Binder design against a DUF4136 domain-containing protein

The target was a DUF4136 domain-containing protein from unclassified Microbulbifer: MGGYIVPGESIDRNLVYMVEKSAIDERGLDEIISRQLKKKGLKVYTESTDTSKDYDVKIVYGGQWQWDVTWYLLNVDIRFYEKESSLLLASAYSQRTSLVRKKPSEIVNEAISALFTLNNKEER

The starting design was an 88-residue minibinder: MSVLEFFKEFEEGAPEYPKENDEEKFKKTKEAAERFLSAYEKVKNKGEGKEEFIAILEKYKVIFENTDDPQYEKFVEEIEELLKELRN

In silico complex, binder last:
């Protein structure tokens, strides 16, 4: 897993974030991402449930799922863009290399936590 | 729905197809269900294969507890009860 913050940028806790709905996501990865970001103290909406909300930062995501008795998440990528400029602010990812399953929320949290460790250091 | 009913639906081939139309994954899931139910029946009807069934139960406990889905978490509870009975 890993994170990246564009030099000079940060994840500002005072801003409003919107998770863009991926057209190919049938398993609610946007809602999982939203919930994990909220746990980090961000104000987050999703396009799926909050289409009329104004926002400052757009979040674009991807992920690969696999089926074996249940659906499980193989990897996730998350990118943060400033709404008005479309400039990249930050990105995060997690990819499983082990056959041991983890909850999709844990995989998303790995990516987000890596990013927020960097963000806390850069704010100081 | 119980964990036995869940596997019976997969053995019968009908509960919900993965929308991505992956016949190999579907066939693999059906085979897994057949192994689960066969192992269960051996223990229940013949008193044989207890250790094999315990191993199968432990495998699916891990699978179901890692889904973020309350329905599958209920299956974990049922599996834990079965494991208790088998281990005394």
């Amino acid at each position: 897993m890993g994170g990246y913050i564009v030099p000079g940028e940060s994840i500002d806790r005072n801003l409003v974030y919107m998770v863009e709905k991926s057209a190919i996501d049938e398993r609610g990865l946007d809602e999982i991402i939203s919930r994990q970001l909220k746990k980090k103290g961000l104000k987050v909406y999703t396009e799926s449930t909050d289409t009329s909300k104004d926002y400052d930062v757009k979040i674009v995501y991807g992920g690969q799922w696999q089926w074996d008795v249940t659906w499980y998440l193989l990897n996730v990528d998350i990118r943060f863009y400033e709404k008005e400029s479309s400039l990249l602010l930050a990105s995060a990812y997690s990819q499983r290399t082990s056959l041991v399953r983890k909850k999709p929320s844990e995989i998303v949290n790995e990516a987000i936590s890596a990013l927020f460790t960097l963000n806390n250091k850069e704010e100081r | 729905m119980s964990v036995l009913e869940f596997f019976k639906e997969f053995e019968e081939g009908a509960p919900e197809y993965p929308k991505e139309n992956d016949e190999e994954k579907f066939k693999k899931t059906k085979e897994a269900a057949e192994r689960f139910l066969s192992a269960y029946e051996k223990v229940k009807n013949k008193g044989e294969g207890k250790e094999e069934f315990i191993a199968i139960l432990e495998k699916y406990k891990v699978i179901f507890e890692n889904t973020d889905d309350p329905q599958y978490e209920k299956f974990v509870e049922e599996i834990e009860e079965l494991l208790k009975e088998l281990r005394n």

All structures and outcomes described here were predicted computationally, and none was tested by experiment.

1. The first candidate combined P18F and E65D, and computed binding went up relative to the starting design. In a binder loop, Pro18 had rested against target Trp67 and Trp71, whereas Phe18 met only Trp67. Binder position 65, in helix 3, grazed target Lys103 before and after, and binder Phe7 gained contact with target Val69. Neither mutation could be credited alone, and both were kept in the reference, the best design so far.

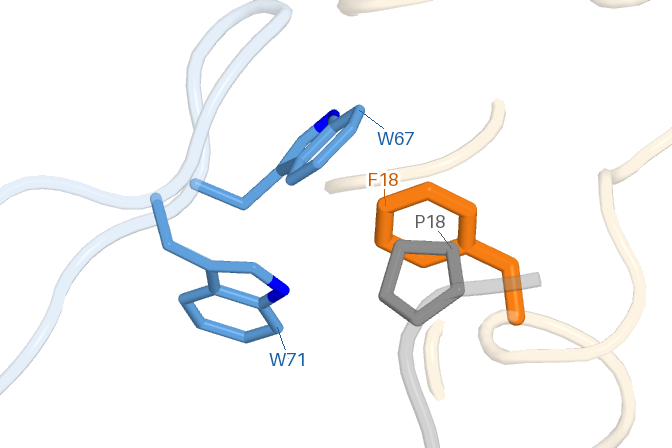
P18F, with the old side chain in gray, the new one in orange, and target Trp67 and Trp71 in blue. The close-ups each come from a single predicted structure, whose polar contacts are dashed; the text goes by what most predictions agree on, which may be fewer bonds.

2. With T67N, predicted binding was greatly reduced. Thr67, in the binder loop after helix 3, had lain against target Thr70, but the mutant could not be placed reliably on the target. Asparagine lacks threonine's branched shape and methyl group, which may have mattered for the fit.

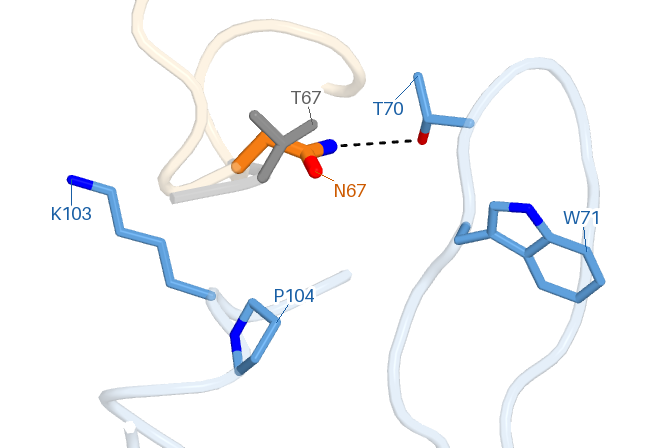
T67N beside target Thr70, Trp71, Lys103 and Pro104.

3. T29F sent computed binding sharply down. From binder helix 2, Thr29 had both touched target Trp67 and hydrogen-bonded to it. No dependable complex emerged with phenylalanine, whose side chain cannot make that bond and was perhaps too large for the space.

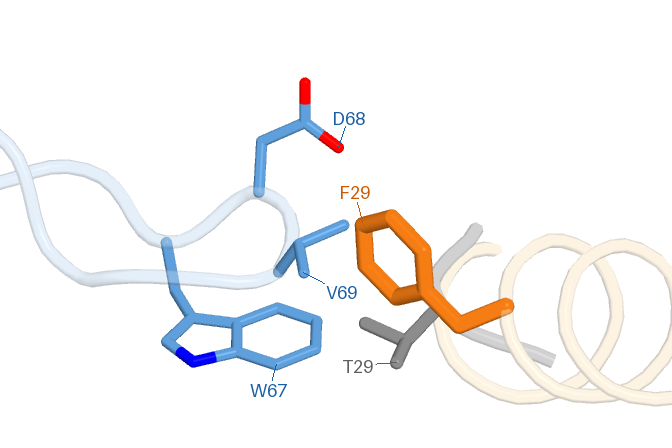
T29F near target Trp67, Asp68 and Val69.

4. The T29V candidate was expected to be a weaker binder than the reference. Valine, similar to threonine in shape but without its hydroxyl, still touched target Trp67 while losing the hydrogen bond, suggesting that the bond was useful. Binder Phe7 and Lys25 also left target Val69 and Trp67, respectively, and binder Ile63 shifted from target Thr70 to Val69.

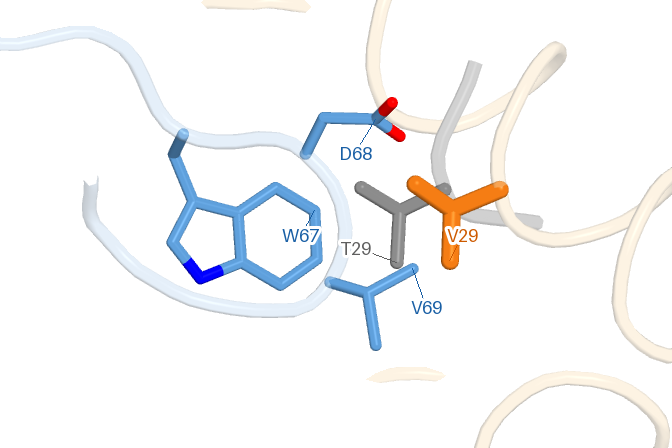
T29V with target Trp67, Asp68 and Val69.

5. V62H improved predicted binding. Val62, in binder helix 3, had made no consistent contact with the target, while histidine formed a hydrogen bond to the backbone of target Arg101. A longer, polar side chain seems to have put an idle position to use, and this candidate became the reference.

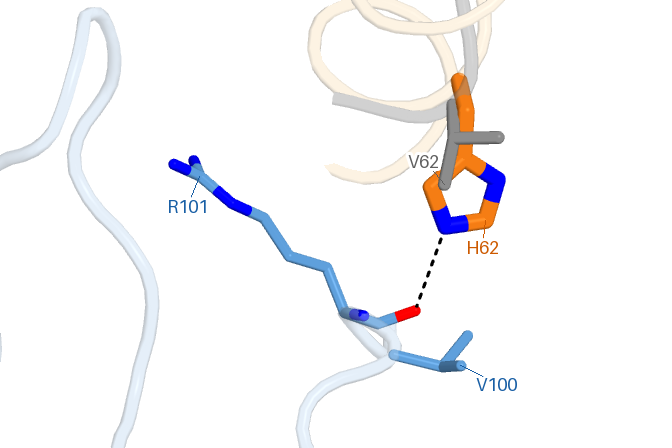
V62H next to target Val100 and Arg101.

6. Computed binding fell steeply with D68Y. The binder's loop residue Asp68 had nestled against target Lys103 and Pro104 and hydrogen-bonded to the backbone and side chain of Ser105. Aspartate is well suited to capping the start of a helix, as it probably did here. With the bulky tyrosine, the binder's placement became uncertain.

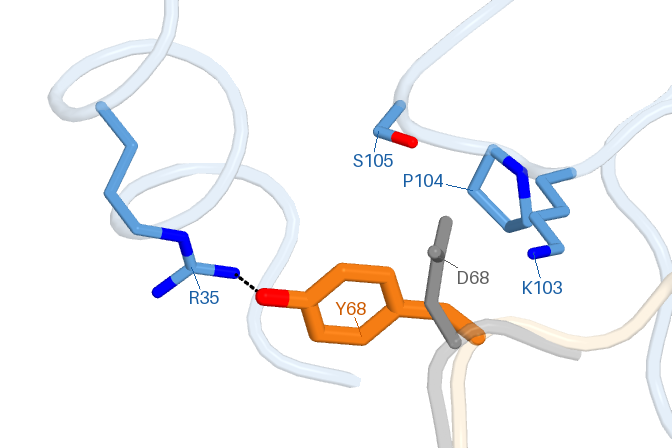
D68Y among target Arg35, Lys103, Pro104 and Ser105.

7. F6M and F7H together gave a candidate expected to be a much weaker binder. Both phenylalanines of binder helix 1 had pressed against target Val69, and neither replacement held a lasting contact, although binder Ile63 now reached that valine. Loss of hydrophobic cover was a likely cause, but the mutations' shares could not be separated.

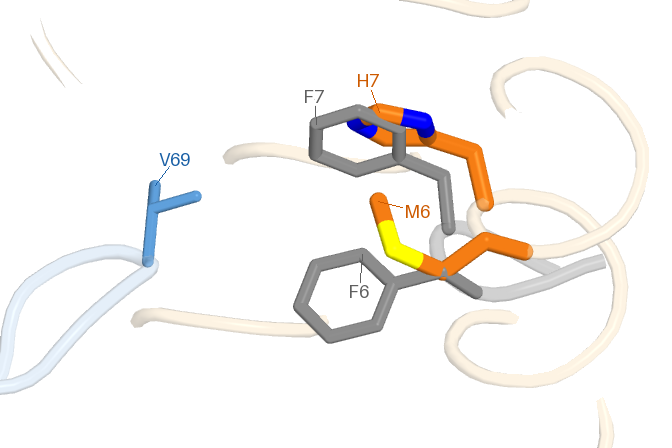
F6M and F7H with target Val69.

8. Pairing F7G with N66S greatly reduced predicted binding. Glycine removed binder Phe7's contact with target Val69, and in the binder loop Ser66 touched target Arg101 where asparagine had touched Lys103. Binder Phe6 also left Val69, while binder Phe10's packing and Thr29's hydrogen bond to target Trp67 disappeared. New contacts from binder Lys25 to target Trp71 and binder Ile63 to Val69 apparently did not compensate.

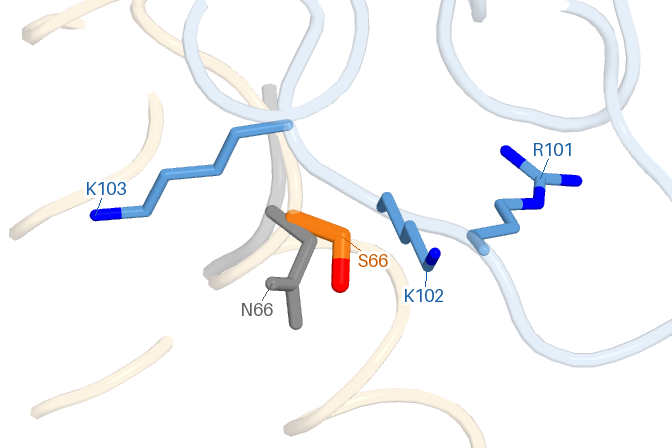
N66S beside target Arg101, Lys102 and Lys103.

9. After N66D, computed binding went far down. Aspartate lay against target Lys103 just as asparagine had, but binder His62 lost its hydrogen bond to the backbone of target Arg101, which may have contributed. Putting a negative charge beside basic residues was therefore no guarantee of a predicted gain.

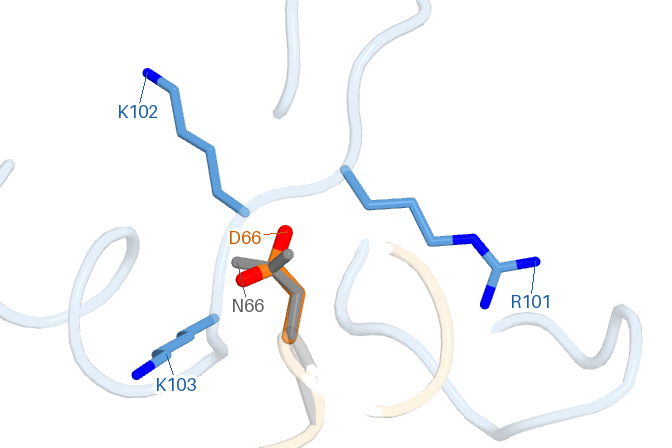
N66D near target Arg101, Lys102 and Lys103.

10. Predicted binding was heavily reduced by N66E. Binder Asn66 had contacted target Lys103, whereas the glutamate variant settled into no trustworthy arrangement. Since acids of both lengths fared poorly, their charge or the missing amide hydrogen-bond donor seemed a likelier cause than size.

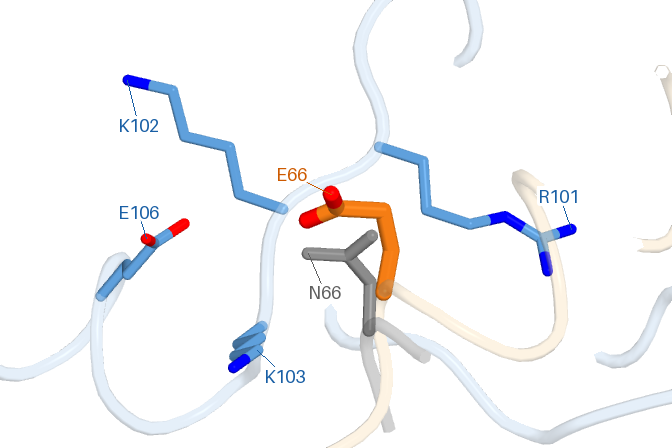
N66E with target Arg101, Lys102, Lys103 and Glu106.

11. The candidate carrying E73Q was expected to be a far weaker binder. Neither glutamate nor glutamine at this site in binder helix 4 engaged the target consistently. Binder Asp68 lost its contact with target Pro104, but the contacts did not explain so large an effect.

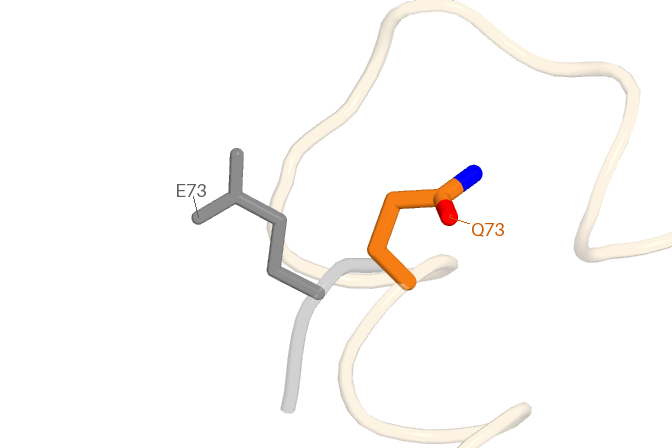
E73Q, with no target residue close enough to be drawn.

12. Computed binding went up with I63Y. In binder helix 3, Ile63 had leaned on target Thr70 and Arg101. Tyrosine gave up Thr70, stayed against Arg101 and hydrogen-bonded to the target's Asp68, while binder His62 added packing against Arg101. A ring tipped with a hydroxyl plausibly suited this partly polar surface, and the mutation joined the reference.

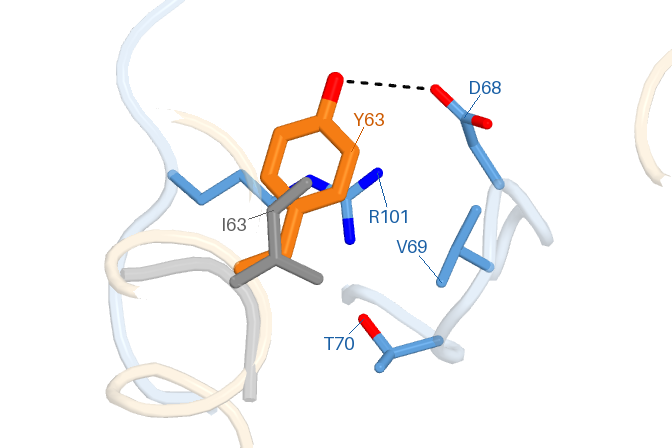
I63Y among target Asp68, Val69, Thr70 and Arg101.

13. T67I brought a large drop in predicted binding. Binder Thr67 had sat against target Thr70, and the isoleucine variant yielded no credible bound structure. Neither polar asparagine nor branched isoleucine could stand in, so the loop may have needed threonine's combination of small size, branching and a hydroxyl.

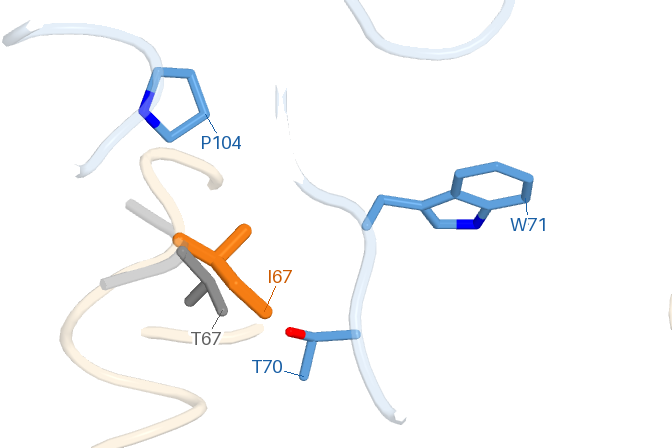
T67I beside target Thr70, Trp71 and Pro104.

14. With F7Y, the design was expected to be a much weaker binder. Adding just a hydroxyl cost binder position 7 its contact with target Val69, and binder Phe6 lost that contact too. Binder Tyr63 now touched Val69 but no longer bonded to target Asp68. As with histidine and glycine, the result was consistent with a need for a large, nonpolar side chain.

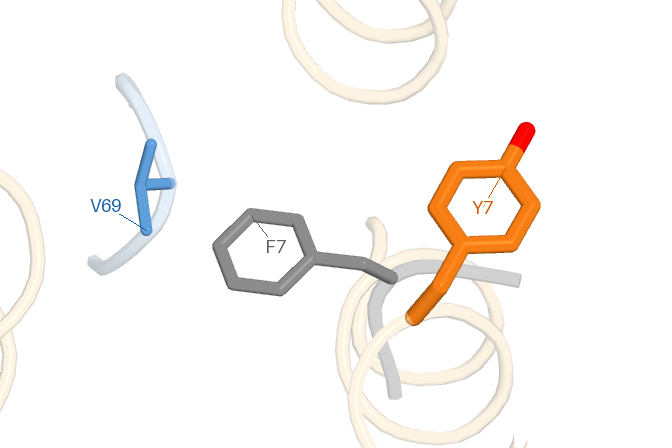
F7Y with target Val69.

15. Combining N66E and D68Y drove computed binding far down. Binder Glu66 formed a salt bridge with target Arg101, replacing asparagine's packing along Arg101 to Lys103. Binder Tyr68 abandoned target Lys103 to Ser105 for Arg27 and Trp71, bonding to the latter's backbone. Binder Tyr63 gained packing against target Asp68 and Val69, but binder Phe64 and Thr67 lost Val69 and Thr70, respectively. The rearranged interface appeared to be a poor substitute.

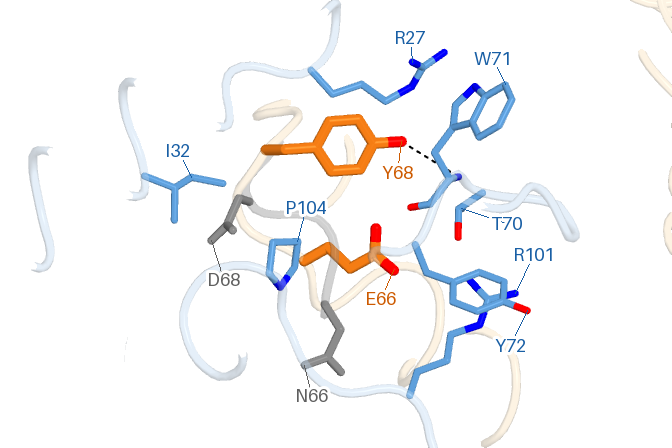
D68Y and N66E, with the old binder laid onto the new pose, near target residues including Arg27, Trp71, Arg101 and Pro104.

16. A32I with N66D left predicted binding much reduced. In binder helix 2, Ile32 made firm contact with target Val69, which alanine had only brushed, but binder Asp66 merely skimmed target Arg101 to Pro104. Binder Thr29 traded its hydrogen bond to target Trp67 for simple packing, and binder Tyr63 reached Val69. Because N66D had already done badly alone, the effect of A32I remained unknown.

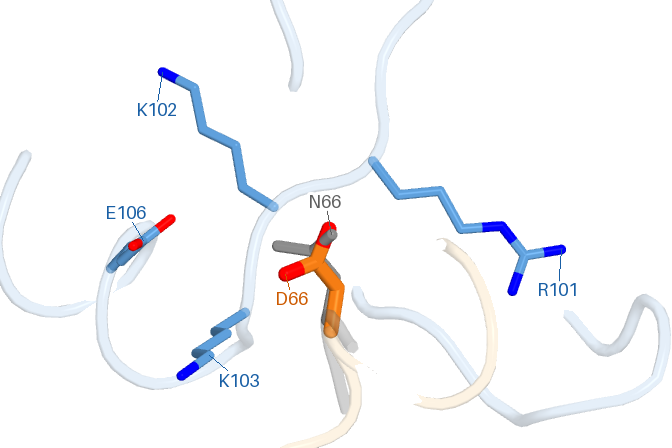
N66D alongside target Arg101, Lys102, Lys103 and Glu106.

17. Predicted binding was essentially unchanged by Y17L. Tyr17, in a binder loop, had only a glancing contact with target Trp67, and leucine had no persistent one. There was probably little to lose here, and the mutation was not kept.

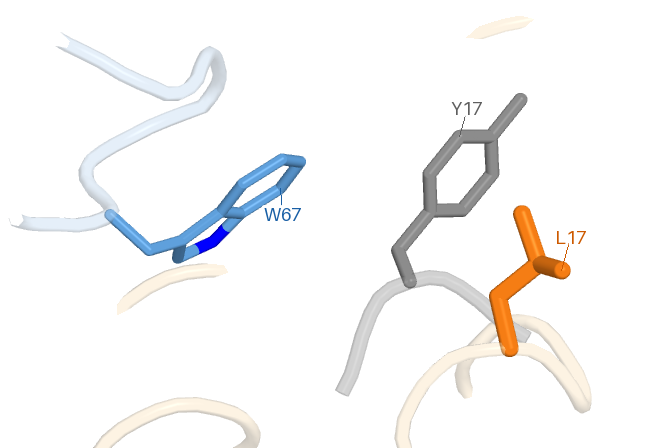
Y17L with target Trp67.

18. F18L left computed binding about where it was. Leucine rested against target Trp67 as binder Phe18 had, suggesting that this loop contact did not require an aromatic ring. The reference retained phenylalanine.

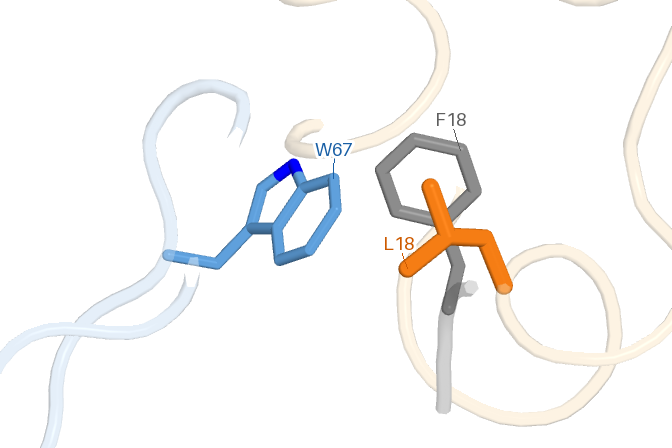
F18L beside target Trp67.

The best design overall was candidate 12, which carried P18F, V62H, I63Y and E65D and was expected to be a much stronger binder than the starting design: MSVLEFFKEFEEGAPEYFKENDEEKFKKTKEAAERFLSAYEKVKNKGEGKEEFIAILEKYKHYFDNTDDPQYEKFVEEIEELLKELRN

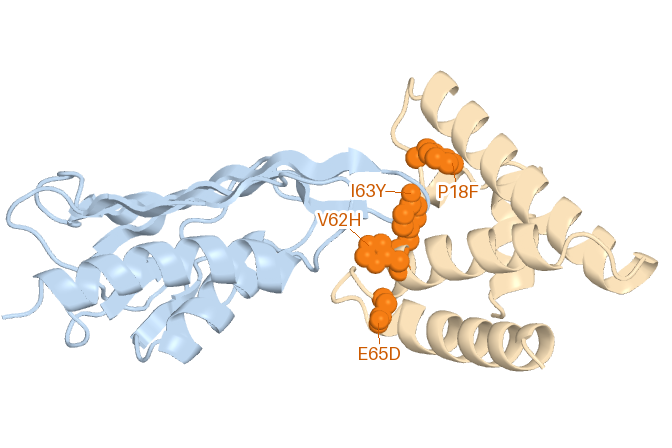
The final complex, with the target in pale blue, the binder in pale orange, and side chains that differ from the start as orange spheres.

The predictions favor a binder that covers target Trp67, Val69 and Thr70 with largely hydrophobic side chains. Binder Phe6, Phe7, Tyr60 and Phe64 surround Val69, binder Phe64, Thr67 and Tyr72 meet Thr70, and binder Phe10 and either phenylalanine or leucine at position 18 lie against Trp67. They also favor well-placed hydrogen bonds: binder Thr29 to target Trp67, binder His62 to the backbone of target Arg101, binder Tyr63 to target Asp68, and binder Asp68 to target Ser105.

On the binder, the predictions argue for keeping threonine at positions 29 and 67, a neutral asparagine at 66 and, for unclear reasons, glutamate at 73. They argue against a polar or tiny residue at position 7, bulky rings at 29 or 68, and acids at 66, despite the basic target residues nearby.